Q: The target is a RelE/ParE family toxin from a Bacteroidota type II toxin-antitoxin system, or possibly one domain of it: MEKVVKKVIYSSKFFNDLQTIYLYGYEALGSTIADIFQEKILHLTYGLSYQSYLYPECRHLATKTQIYRNIILDDYLIIYRIKSTKIKVLRVLHGSRKIKTIKAVKKIKTK

The starting binder is a nanobody of 113 residues: QVQLQESGGGLVQPGGSLRLSCAASGTIVSLNTMGWYRQAPGKERELVASITPRGGEAYAESVEGRFTISRDNVKNTLYLQMNSLKPEDTAMYYCRDEDSRSWGQGTQVTVSS

Where do they meet?

A: Binder CDR2 residues Glu57 and Tyr59 pair backbone to backbone with a target strand at Val8 and Tyr10. Binder Thr33 and Thr52 rest against target Tyr46, and binder Arg54 against target Tyr50, both helical residues. In CDR3, Arg96 and Arg101 form salt bridges with target Glu39. The framework adds contacts around target Phe15, Lys86 and Lys88.

Numbering is sequential along each chain, not by an antibody scheme. All structures and outcomes here are computed, and none has been measured. Each mutant is compared with the parent, meaning the best design so far.

Q: After Tyr59Arg in CDR2, does the binder attach better?

A: No, it is predicted to attach far less well. Tyr59 lies against target Ile9 while its backbone bonds to Val8 and Tyr10. With arginine, no reliable binding arrangement emerges. A positive charge may be a poor match for a hydrophobic patch flanked by lysines.

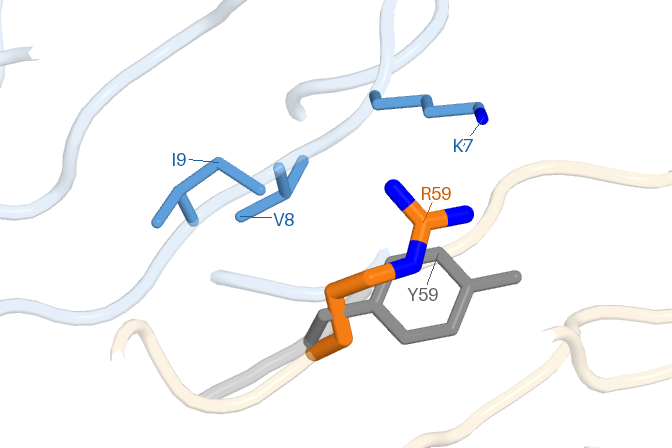
Tyr59Arg laid onto the parent's pose near target Lys7, Val8 and Ile9, with the old side chain gray, the new one orange and target residues blue. Dashes in these pictures mark polar contacts in a single prediction; the discussion ignores those that don't recur across predictions.

Q: Is Glu57Asp, also in CDR2, beneficial, detrimental or neutral?

A: Strongly detrimental, by prediction. Glu57 pairs with target Val8 through its backbone, and the mutant has no dependable pose. Aspartate keeps both backbone and charge, so that contact doesn't explain the loss.

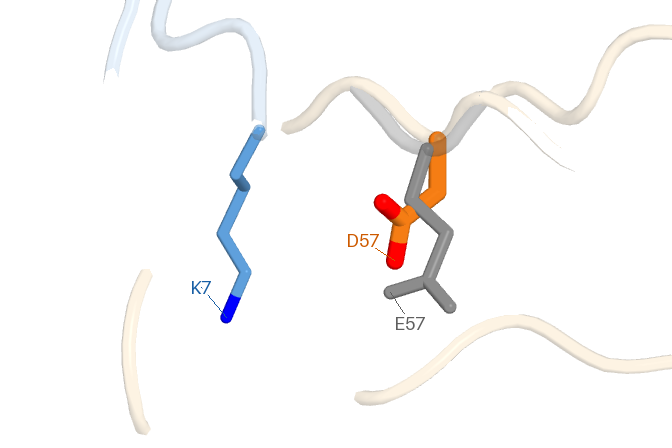
Glu57Asp beside target Lys7.

Q: Would Arg96Gln in CDR3 beat the parent?

A: Probably not; it is expected to fall far short. Arg96 forms a salt bridge with target Glu39, which neutral glutamine cannot do, and the mutant's placement becomes uncertain.

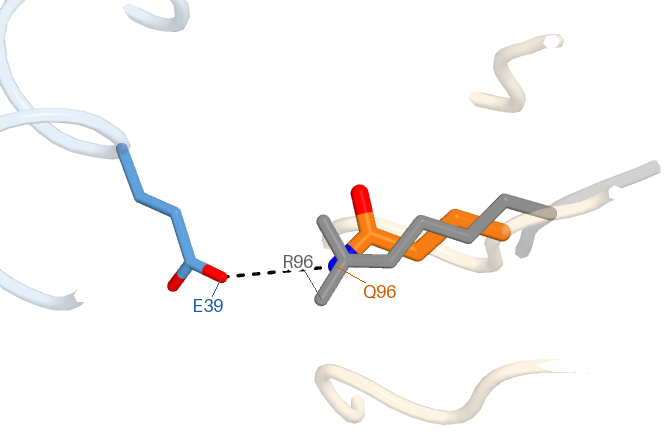
Arg96Gln beside target Glu39.

Q: Does Glu57Asn improve attachment?

A: No, predicted attachment is much poorer, with no trustworthy pose to replace the pairing at target Val8. Asparagine and aspartate are both shorter than glutamate and less inclined to form strands, which may explain their shared result.

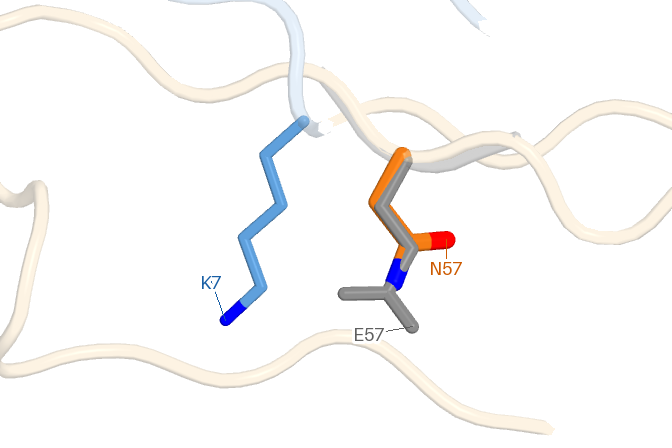
Glu57Asn laid onto the parent's pose near target Lys7.

Q: Which label fits Arg101Ile in CDR3?

A: Detrimental, by a wide computed margin. Arg101 both lies against target Glu39 and pairs with its charge. Isoleucine offers the carboxylate no polar partner, a likely reason the complex cannot be modelled with confidence.

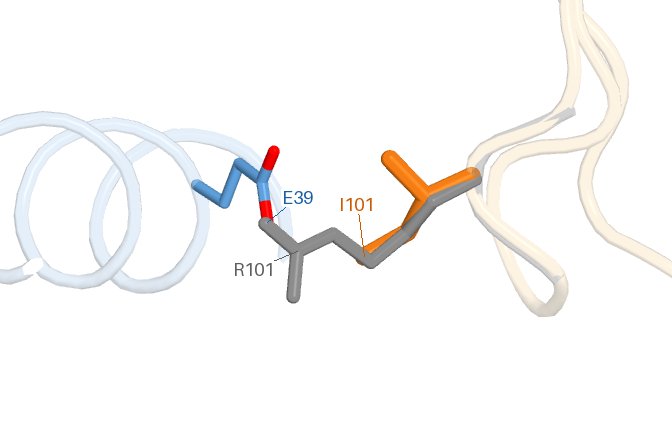
Arg101Ile laid onto the parent's pose near target Glu39.

Q: If Ser50Ile were built in CDR2, would it outdo the parent?

A: Most likely, yes, according to the prediction. Serine only grazes target Tyr46, whereas isoleucine packs against it, although binder Thr52 loses its own contact there. A larger hydrophobic side chain probably covers the ring better. This mutant becomes the parent.

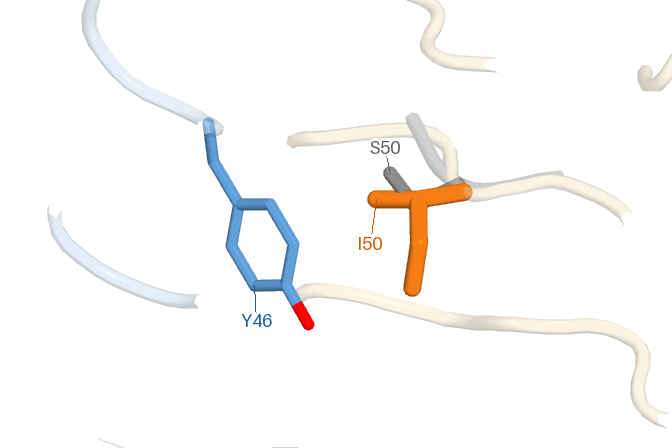
Ser50Ile beside target Tyr46.

Q: Does Ile50Leu make the binder hold better?

A: No, it is modelled to hold less well. Leucine still meets target Tyr46, and binder Thr52 regains its contact, so the contacts don't account for the decline. Isoleucine's branching near the backbone may fit better, and it stays.

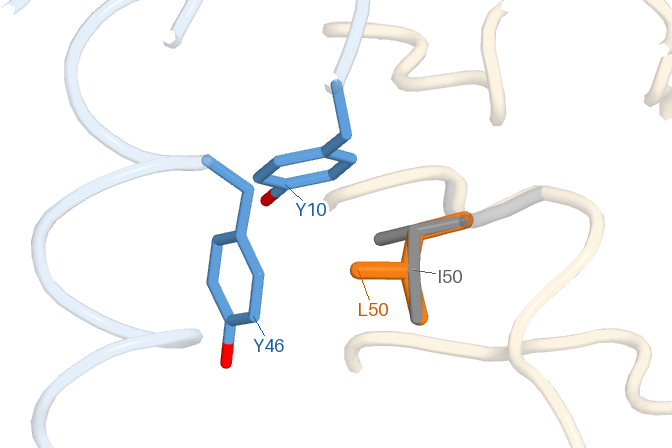
Ile50Leu near target Tyr10 and Tyr46.

Q: How would you classify Tyr59Asn?

A: As strongly detrimental in the prediction. The parent's strand pairing and packing on target Ile9 give way to an uncertain pose. Asparagine and arginine both being unfavorable suggests that this position needs hydrophobic bulk.

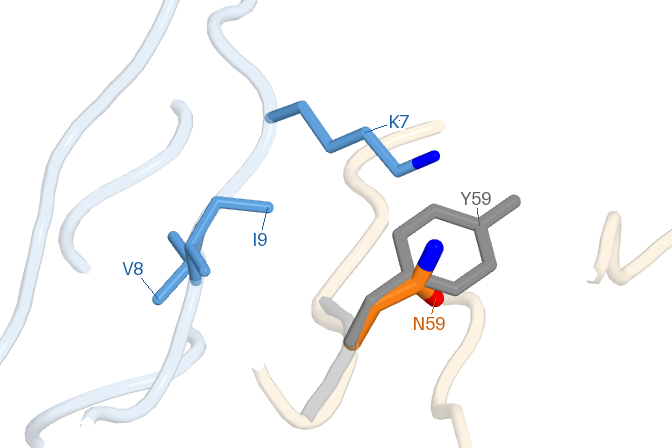
Tyr59Asn near target Lys7, Val8 and Ile9.

Q: Would Ala58Ser in CDR2 surpass the parent?

A: Probably not; it is predicted to trail far behind. Alanine's methyl group nestles against target Val8 and Tyr10, while serine yields no convincing complex. Burying a hydroxyl in that nonpolar spot may be costly.

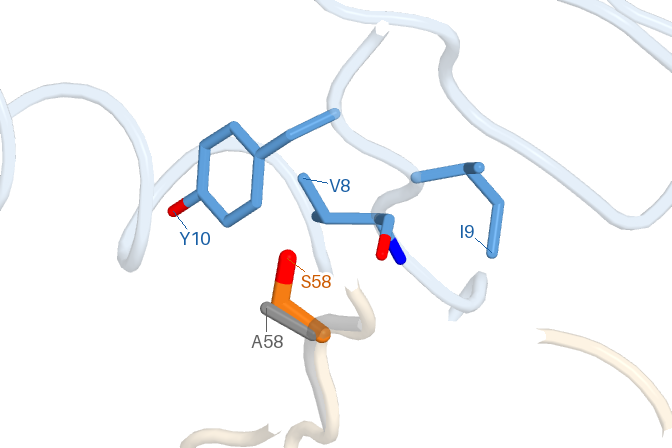
Ala58Ser laid onto the parent's pose near target Val8, Ile9 and Tyr10.

Q: Is attachment better after Arg96Asn?

A: No, it is computed to be far worse. As with glutamine, the charge that pairs with target Glu39 is gone and no reliable pose remains. A neutral amide seems unable to stand in for the salt bridge.

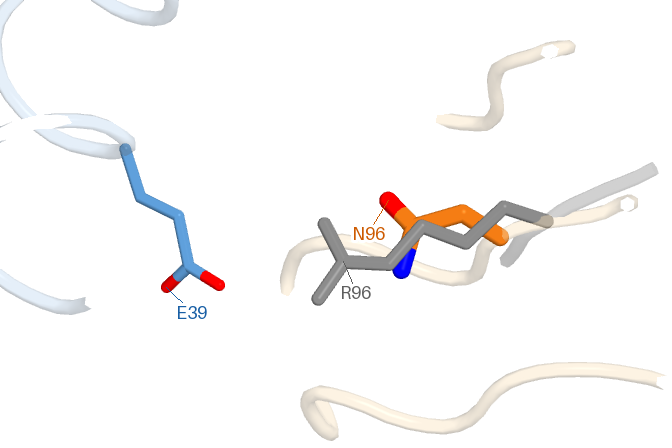
Arg96Asn beside target Glu39.

Q: What label goes to Arg54Lys, Tyr59Ile and Arg96His together?

A: Detrimental, as modelled. Lys54 keeps the contact with target Tyr50. Ile59 preserves the strand pairing but leans on target Lys7 instead of Ile9. His96, shorter than arginine and mostly uncharged, loses the bridge to Glu39. That loss is a plausible cause, but the three substitutions cannot be judged separately.

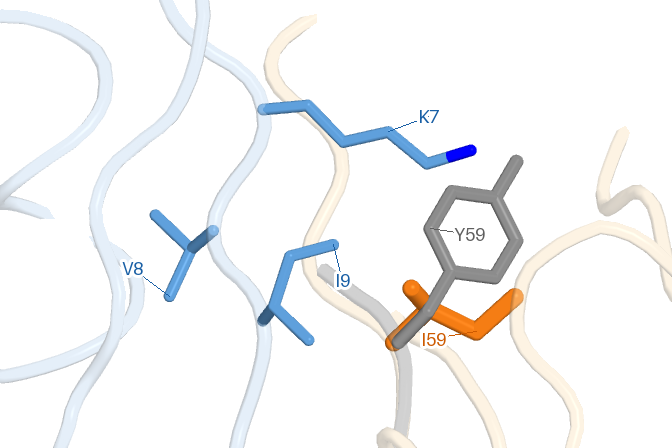
Tyr59Ile near target Lys7, Val8 and Ile9.

Q: Would a mutant combining Thr52Met in CDR2 with Tyr59Phe and Arg96Lys beat the parent?

A: Most likely, yes, on the computed evidence. Thr52 hardly reaches target Tyr46, but the longer methionine spans Tyr46 and Tyr50. Phe59 keeps the strand pairing and Ile9 contact while adding target Lys7, and Lys96 retains the bridge to Glu39.

The backbones of binder Arg54 and Gly56 also gain hydrogen bonds to target Tyr50, while binder Ala58 loses touch with Tyr10. No single substitution can take the credit, and all three enter the parent.

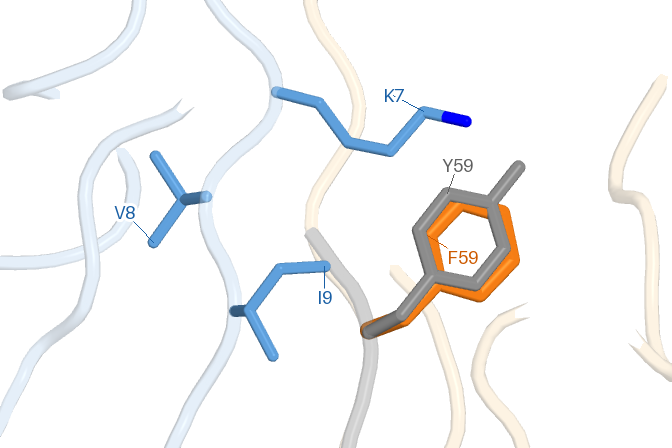
Tyr59Phe near target Lys7, Val8 and Ile9.

Q: Does Gly56Ser in CDR2 strengthen attachment?

A: No, predicted attachment is much weaker. Serine hydrogen-bonds to target Ser49 and touches Tyr50, and binder Glu61 gains packing on target Lys88. However, the backbone bonds from binder positions 54 and 56 to Tyr50 both disappear. The loop may need glycine's flexibility or small size to make them.

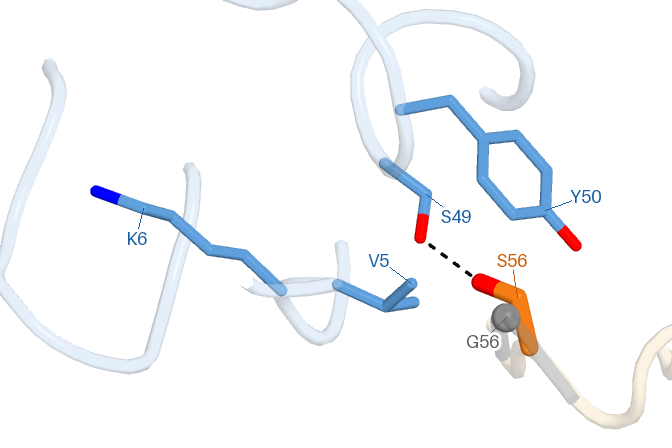
Gly56Ser near target Val5, Lys6, Ser49 and Tyr50.

Q: Are Met52Gln, Arg54Trp and Gly56Arg jointly beneficial, detrimental or neutral?

A: Heavily detrimental, the prediction says. All three parent residues engage target Tyr50, and Met52 also covers Tyr46. The mutant has no credible pose. Added polarity at 52 or bulk at 54 or 56 could each be responsible.

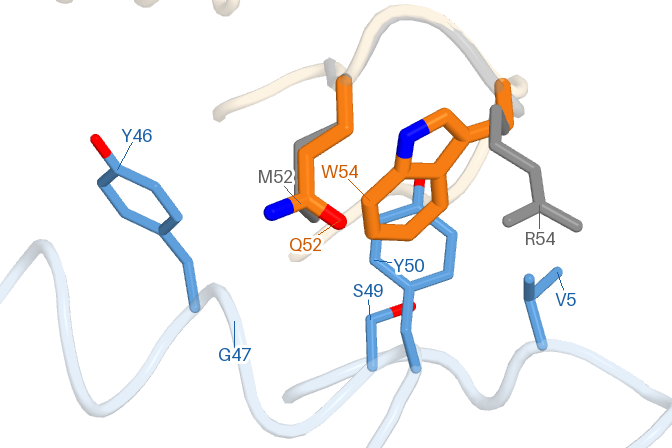
Arg54Trp and Met52Gln laid onto the parent's pose near target Tyr46, Ser49 and Tyr50.

Q: Would Gly56Leu outperform the parent?

A: Probably not; it is expected to do far worse. Glycine's backbone bonds to target Tyr50, whereas the leucine mutant cannot be placed with confidence. Like serine, leucine may distort or crowd the loop.

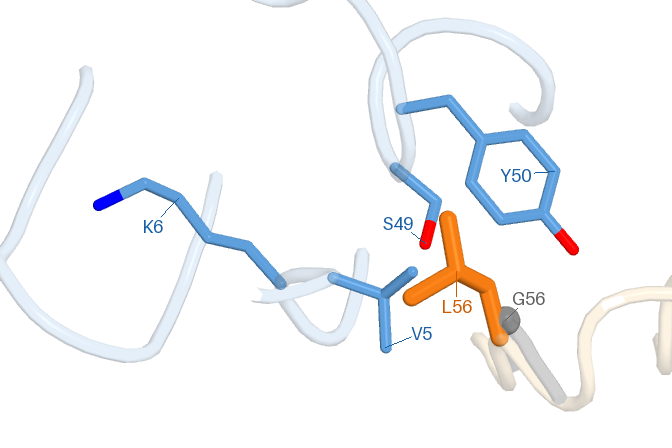
Gly56Leu laid onto the parent's pose near target Val5, Lys6, Ser49 and Tyr50.

Q: With Leu31Lys in CDR1, does the binder attach better?

A: Yes, it is predicted to attach better. Neither leucine nor lysine makes a lasting target contact here, so the interface offers no explanation. Lys31 is carried into the parent.

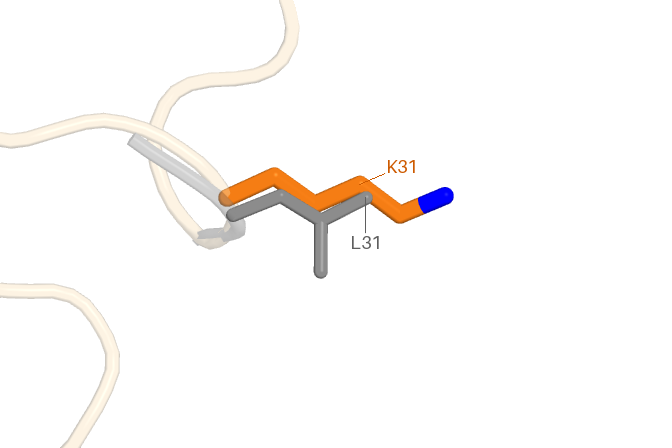
Leu31Lys, with no target residue close enough to be drawn.

Q: Which label suits Gly56Thr?

A: Detrimental, with a large predicted drop. Threonine touches target Val5 and Ser49 but gives up the backbone bond to Tyr50. Again, new side-chain contacts apparently cannot make up for what glycine permits.

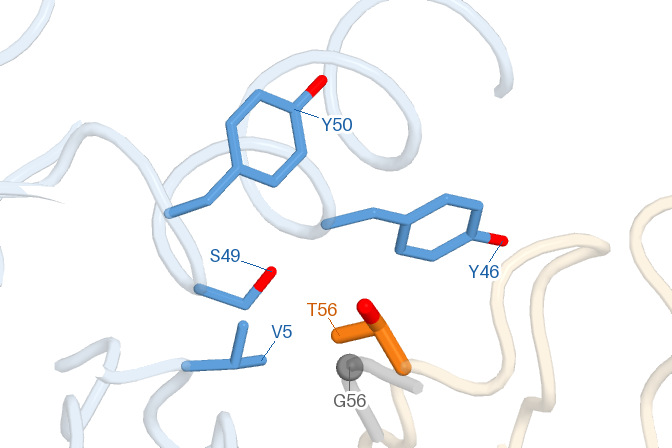
Gly56Thr near target Val5, Tyr46, Ser49 and Tyr50.

Q: If Met52Phe were made, would it beat the parent?

A: Probably not; it is modelled to fall far short. Phenylalanine keeps the contact with target Tyr46 but loses Tyr50, while binder Glu61 gains a hydrogen bond to the backbone of target Lys111. A rigid ring may be unable to fit against both tyrosines as flexible methionine does.

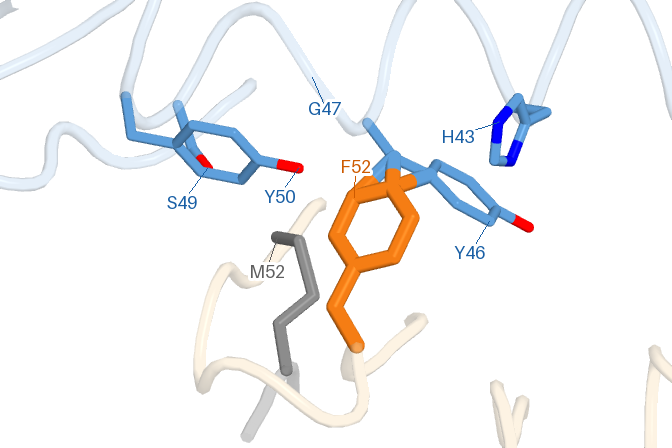
Met52Phe near target His43, Tyr46, Ser49 and Tyr50.

Q: Which design comes out best overall?

A: The one carrying Leu31Lys, Ser50Ile, Thr52Met, Tyr59Phe and Arg96Lys. It is predicted to bind far better than the starting nanobody, with a confidently modelled interface.

Its sequence is: QVQLQESGGGLVQPGGSLRLSCAASGTIVSKNTMGWYRQAPGKERELVAIIMPRGGEAFAESVEGRFTISRDNVKNTLYLQMNSLKPEDTAMYYCKDEDSRSWGQGTQVTVSS

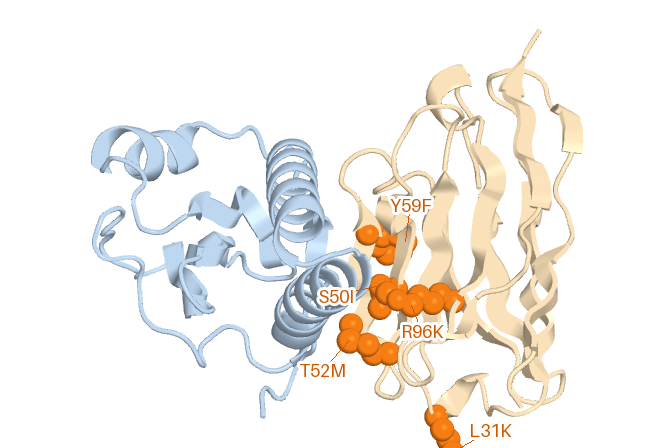
The whole final complex, with the target pale blue, the binder pale orange and side chains that differ from the start as orange spheres.

Q: What does this target want from a binder?

A: Along the target strand from Val8 to Tyr10, the predictions favor backbone pairing supported by binder Glu57, a small nonpolar Ala58 and an aromatic residue at 59. Over target Tyr46 and Tyr50, they favor hydrophobic side chains of a particular shape, Ile50 and Met52, with Gly56 letting the loop backbone bond to Tyr50. Opposite target Glu39, they favor two positive charges: lysine or arginine at 96, and arginine at 101.

The framework contacts are untested but persist: binder Leu47 and Ala60 meet target Phe15, and binder Glu61 and Glu64 pair with target Lys88 and Lys86. Lysine at binder position 31 is favored for reasons that remain unclear.

The predictions argue against shortening Glu57, putting strongly polar side chains at 58 or 59, removing either CDR3 charge facing Glu39, or replacing Gly56. They also disfavor leucine at 50 and phenylalanine at 52, so hydrophobicity alone appears insufficient there.